User: The target is an antirestriction protein from an uncultured Hyphomonas species.

Its sequence: METSIITKTRVQEAERLGFLPRQAGADYLRFESLVFHIMDKASPDYSGGYWDFCSLSNGGFFIAPASDDRFTMHWDLNYFEGEMSAEAAGIAVCLLVLGNLSFESANPQHMAEKFYALREFAADHAEASAIFGFID

The starting minibinder, 68 residues long: EKFKYPNLGEPYLNEDGTELLVKPKFATKDGKIVDPDFDYPVTEEELYNPDKVVKVMEKIIEKGEKLQ

Predicted complex (target, then binder):
């Protein structure tokens, strides 16, 4: 049995300005604001910084800190504690935000589509257990 | 270019309700976030029209760099 592999592509500098408007649509500013806010709340190891943007071959996307550091992640609502790579932390936070916006936002259906596309990628990620533990 | 991306934040109206504003912060290529502490007037069309959004972001970056 063969399965499709979802590949990620890091967005190049020349294409960053339009990326979030294209991927998140009408909610892109709220998405960005919530991601940075939640990452700041979730990790004592996070002190700001540059984020990579990534597209996925299934139409999904995520953003993550551009760092080789690992992040201790806490989430009070589900009592999560765990350590993640920057990429896994970014995916986890993006899933949480997309999930929330799929219930209440300018375009909830679009947010839901992006949520499931990213969730599909995360299911085969090496750190899937931590990612799914963080988001419930 | 010194600033790579403008973090615009959610737009808000000025106190009189006559202008829509953002207060941008900027990511640099070395990974820092810089806040030049200025508001920039925008329109909904500039923020949400794909044909205009990149251009207004470029103008916002230009102003932020001049304030450095």
């Amino acid at each position: 049995m063969e399965t499709s592999i979802i590949t990620k592509t890091r967005v190049q500098e020349a294409e960053r300005l339009g990326f979030l408007p294209r991927q998140a649509g009408a909610d892109y500013l709220r998405f960005e604001s919530l991601v940075f806010h939640i990452m700041d709340k979730a990790s004592p190891d996070y002190s700001g910084g540059y984020w990579d943007f990534c597209s996925l071959s299934n139409g999904g996307f995520f953003i993550a800190p551009a760092s080789d550091d690992r992040f201790t992640m806490h989430w009070d609502l589900n009592y999560f504690e765990g350590e993640m790579s920057a990429e896994a932390a970014g995916i986890a936070v993006c899933l949480l935000v997309l999930g929330n916006l799929s219930f209440e936002s300018a375009n909830p259906q679009h947010m839901a589509e992006k949520f499931y596309a990213l969730r599909e990628f995360a299911a085969d990620h090496a750190e899937a257990s931590a990612i799914f533990g963080f988001i419930d | 270019e010194k600033f790579k991306y403008p973090n615009l934040g959610e737009p808000y109206l000025n106190e009189d309700g006559t202008e829509l504003l953002v207060k941008p912060k900027f990511a640099t290529k070395d990974g820092k976030i810089v806040d030049p502490d200025f508001d920039y007037p925008v329109t909904e069309e500039e923020l949400y029209n794909p044909d205009k959004v990149v251009k207004v972001m470029e103008k916002i970056i230009e102003k932020g760099e001049k304030l450095q």

Where does the binder sit?

Advisor: It covers a mostly helical site that includes target L17, P21, Y28 and L29, with charged residues and a loop bearing Y50 nearby. All structures and outcomes here come from comparing predicted interfaces, not from measurement. Each variant is judged against the parent, the best design so far.

User: What happens with E10Q and L47F together in the binder?

Advisor: Loop residue E10 grazes target R30, and L47, in helix 1, makes a backbone hydrogen bond to target Y28. The variant ranks far lower than the parent. It has no reliable pose, and the two effects cannot be separated.

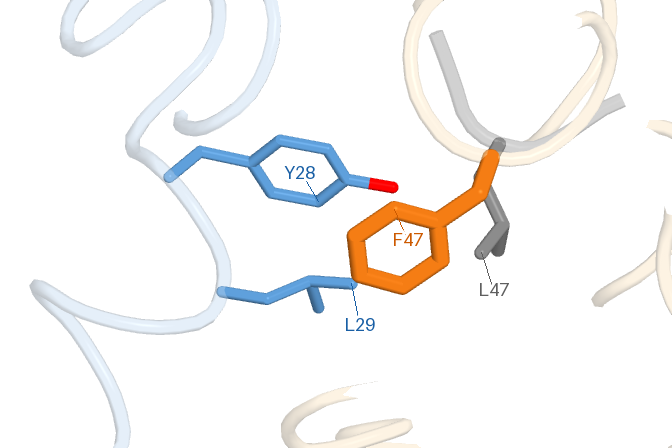
L47F is overlaid on the parent's pose near target Y28 and L29, with the old side chain gray, the new one orange and target residues blue. Only one of the repeated predictions is pictured each time, with dashes for its possible hydrogen bonds; the discussion ignores those that don't recur across predictions.

User: And I33K with V53I?

Advisor: I33, in strand 3, brushes target G49, while V53, in helix 2, rests on target P21. This pair scores level with the parent and is not kept. K33 finds no lasting contact, and I53 still meets P21. Binder Y5 gains a hydrogen bond to target E32 and binder P50 reaches P21, but binder M57 leaves target Y28, so the changes may cancel.

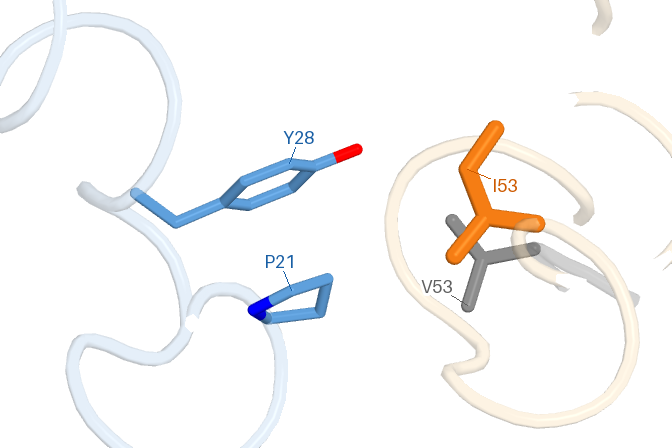
V53I is shown with target P21 and Y28.

User: What does L47T do?

Advisor: It replaces the leucine whose backbone bonds to target Y28, and it is expected to hurt. The binder's placement becomes uncertain. Threonine has the same backbone groups, so perhaps leucine's side chain helps position them.

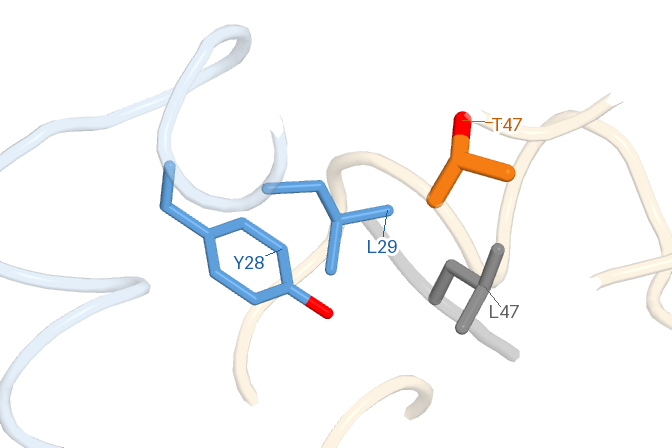
L47T appears beside target Y28 and L29.

User: How about L47W with M57Y?

Advisor: L47 bonds to target Y28, and M57, in helix 2, lies against target L17 and Y28. The predicted loss is large, with no dependable pose. Two bulky rings may crowd this area, though neither can be blamed alone.

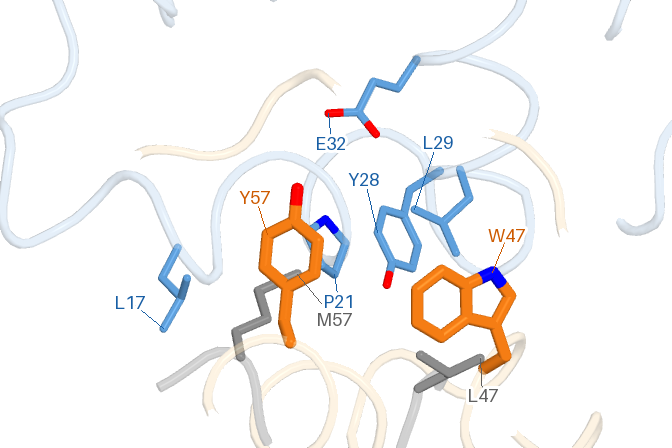
M57Y and L47W are shown among target L17, P21, Y28, L29 and E32.

User: And M57G?

Advisor: Removing the side chain that touches target L17 and Y28 is computed to be very unfavorable. No clear pose remains. Glycine probably both sacrifices that packing and loosens helix 2.

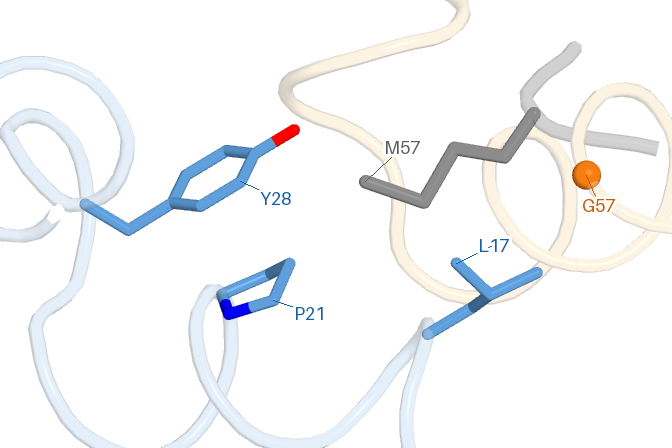
M57G is drawn with target L17, P21 and Y28.

User: What about I61F?

Advisor: I61, further along helix 2, also leans on target L17. The variant scores below the parent and cannot be placed reliably. A rigid ring may fit this spot less well than isoleucine, although both are hydrophobic.

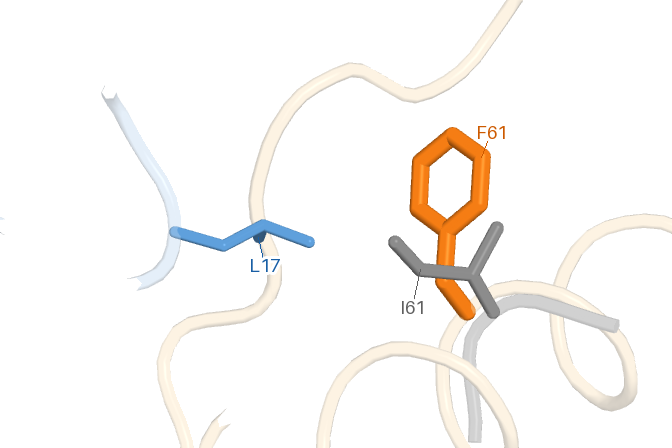
I61F appears next to target L17.

User: How does T28W fare?

Advisor: Binder T28, in strand 2, only skims target Y50. The replacement is a predicted loss. With the pose uncertain, nothing supports stacking between the two rings, and tryptophan may simply be too large.

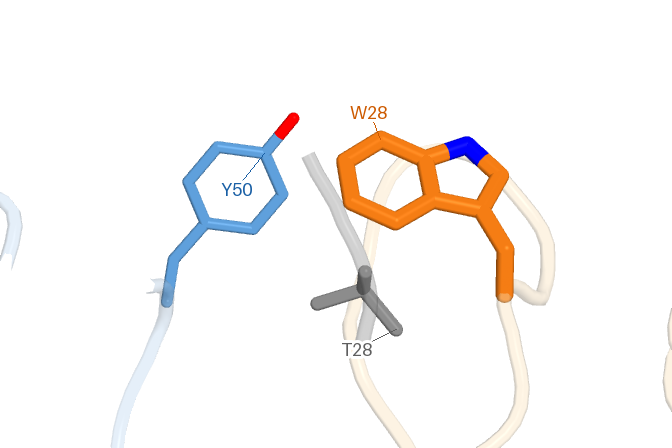
T28W is overlaid on the parent's pose near target Y50.

User: And E58D?

Advisor: E58, in helix 2, hardly reaches target L17. Aspartate ranks lower, without a trustworthy pose. So faint a contact does not explain this, but aspartate's weaker preference for helices might.

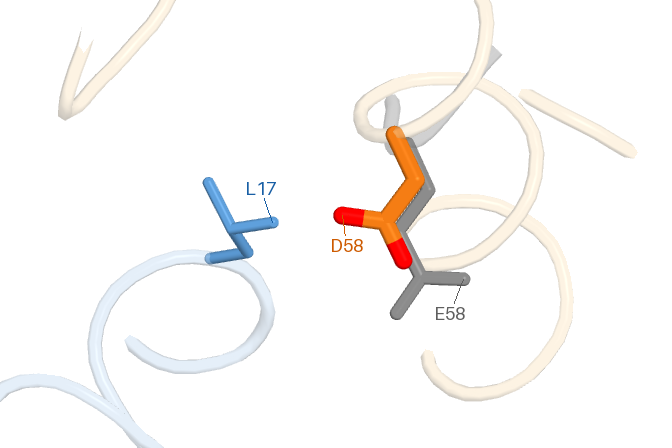
E58D is shown with target L17.

User: What comes of L47I with V53S?

Advisor: L47 supplies the backbone bond to target Y28, and V53 covers target P21. Together the replacements are expected to hurt badly, and the pose is unresolved. Isoleucine's branching near the backbone could disturb helix 1, and serine offers proline little nonpolar surface, but their shares are unknown.

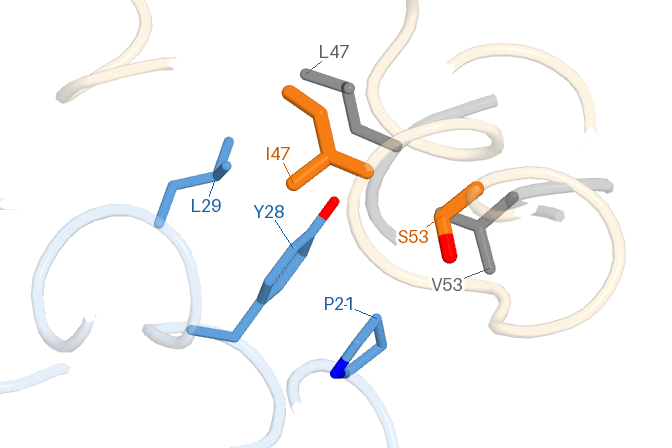
L47I and V53S appear with target P21, Y28 and L29.

User: What about Y5W with I61V?

Advisor: Y5, in strand 1, nestles against target R16, L17 and F53, while I61 touches L17. The combination is computed to be unfavorable and yields no settled pose. Extra bulk at 5, reduced reach at 61, or both could be responsible.

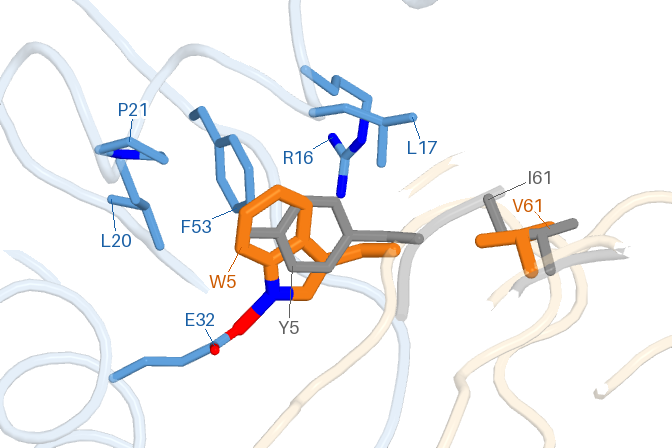
Y5W and I61V are drawn with target R16, L17, L20, P21, E32 and F53.

User: And M57K with E58K?

Advisor: M57 sits against target L17 and Y28, and E58 just grazes L17. This variant ranks far higher and becomes the parent. Both lysines lie against L17, and K57 also hydrogen bonds to its backbone. Binder Y5 trades its contact with target R16 for packing and a hydrogen bond with target E32, and binder N7 meets target F36. Lysine plausibly suits this spot because its long carbon chain covers leucine while its amine can reach a backbone carbonyl. This pair alone cannot show which replacement matters.

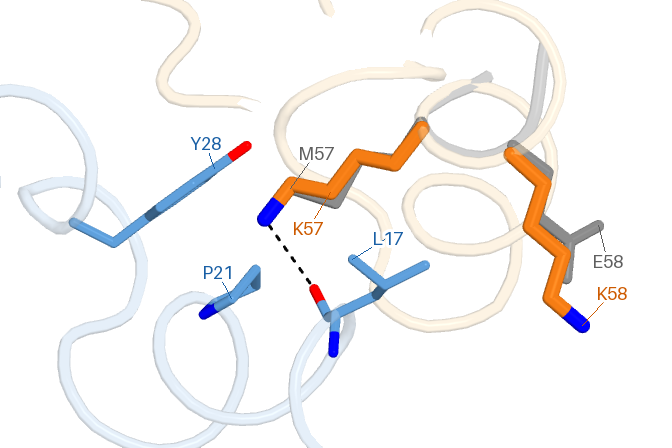
M57K and E58K are shown with target L17, P21 and Y28.

User: What does the reversal K58E do?

Advisor: K58 rests on target L17 in the new parent. Restoring glutamate leaves the ranking essentially unchanged, although that contact fades. This points to M57K as the main source of the predicted gain. The parent keeps both lysines.

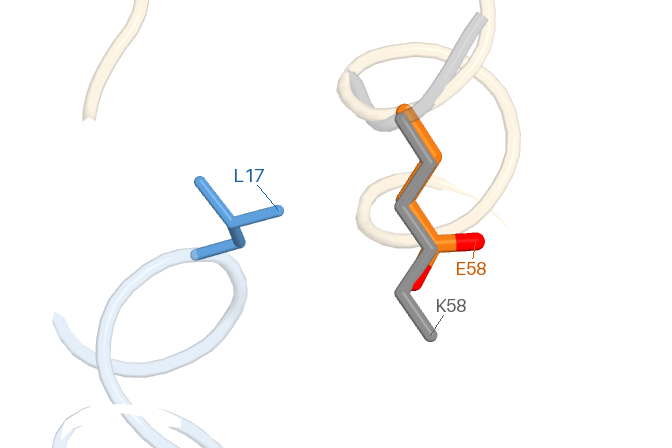
K58E appears beside target L17.

User: And K57N?

Advisor: K57 both covers target L17 and bonds to its backbone. Asparagine scores far below it, with no reliable pose. It can donate hydrogen bonds too, but probably lacks the reach and nonpolar length that lysine and methionine share.

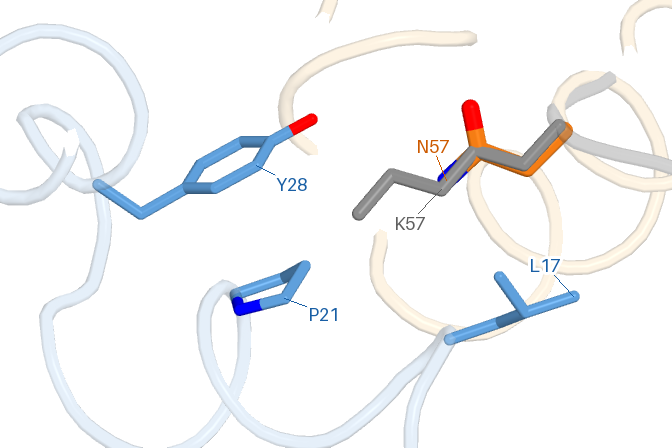
K57N is drawn with target L17, P21 and Y28.

User: How about L47Y?

Advisor: L47 still makes its backbone bond to target Y28. Tyrosine brings a large predicted loss and leaves the placement in doubt. Since smaller threonine also ranks lower, leucine's particular shape seems to matter, which the backbone contact alone does not explain.

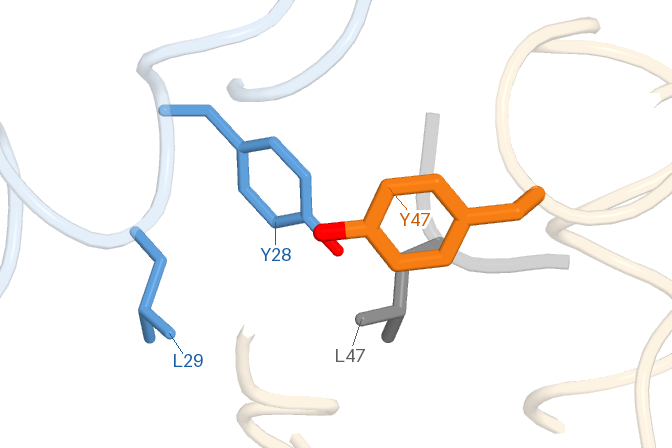
L47Y is shown near target Y28 and L29.

User: What happens with K4E?

Advisor: K4, in strand 1, lies against target Y50. The replacement is computed to be strongly favorable and joins K57 and K58 in the parent. E4 keeps the Y50 contact, packs against target R16 and forms a salt bridge with it. Binder K29 gains a salt bridge to target E13, while binder N7 loses target F36. Pairing opposite charges likely outweighs the cost of E4 sitting near the similarly charged E13.

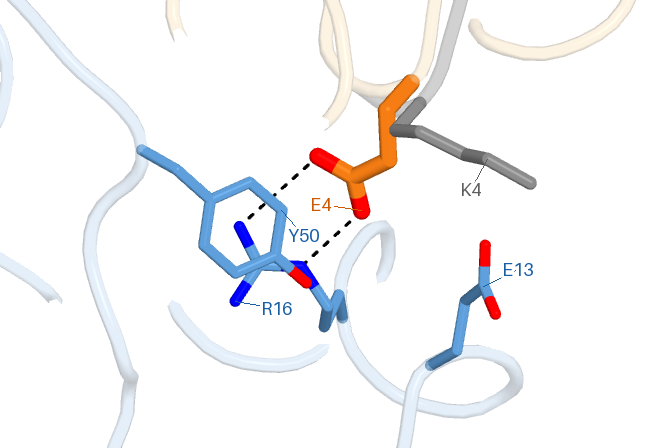
K4E appears with target E13, R16 and Y50.

User: And G9Q?

Advisor: Loop residue G9 lightly touches target L29 and S33. The replacement is computed to be about neutral and is not carried forward. Q9 only brushes L29, and binder N7 regains target F36, which suggests that this contact counts for little.

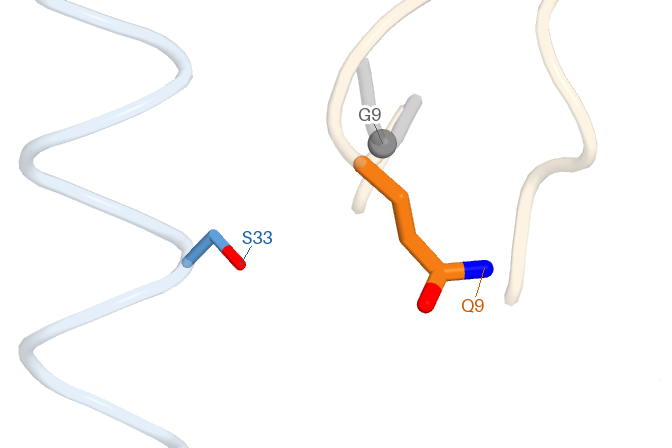
G9Q is drawn with target S33.

User: Which design ranks highest overall?

Advisor: The one carrying K4E, M57K and E58K, which scores far above the start and has a confidently predicted interface.

Its sequence: EKFEYPNLGEPYLNEDGTELLVKPKFATKDGKIVDPDFDYPVTEEELYNPDKVVKVKKKIIEKGEKLQ

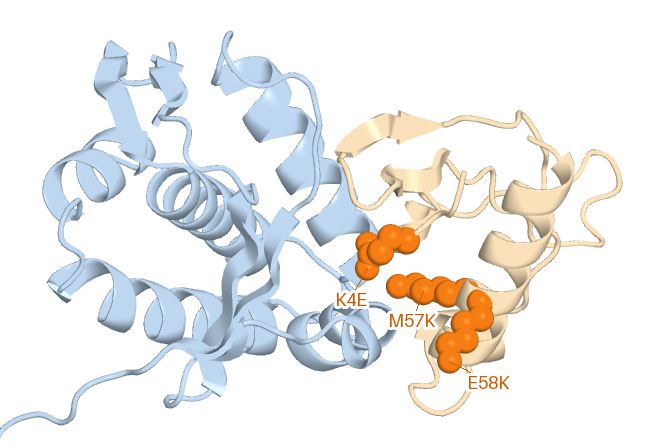
The whole final complex shows the target in pale blue and the binder in pale orange, with the side chains from K4E, M57K and E58K as orange spheres.

User: What does this target want from a binder?

Advisor: The predictions favor nonpolar cover for target L17, supplied by binder Y5, P6, V54, I61 and the stem of K57. Position 57 does best with a long side chain whose tip can bond to the backbone of L17, and position 4 with an acid facing target R16. Around these, binder Y5 bonds to target E32, binder K29 pairs with target E13, and binder G31 makes a backbone bond to target G49. Leucine is preferred at 47, where it and binder Y48 engage target Y28, and a compact hydrophobic residue at 53 covers target P21.

Position 58 accepts lysine or glutamate, and position 9 glycine or glutamine. The predictions argue against glycine or asparagine at 57, aspartate at 58, threonine at 47, and the aromatic replacements tried at binder positions 28, 47 and 61.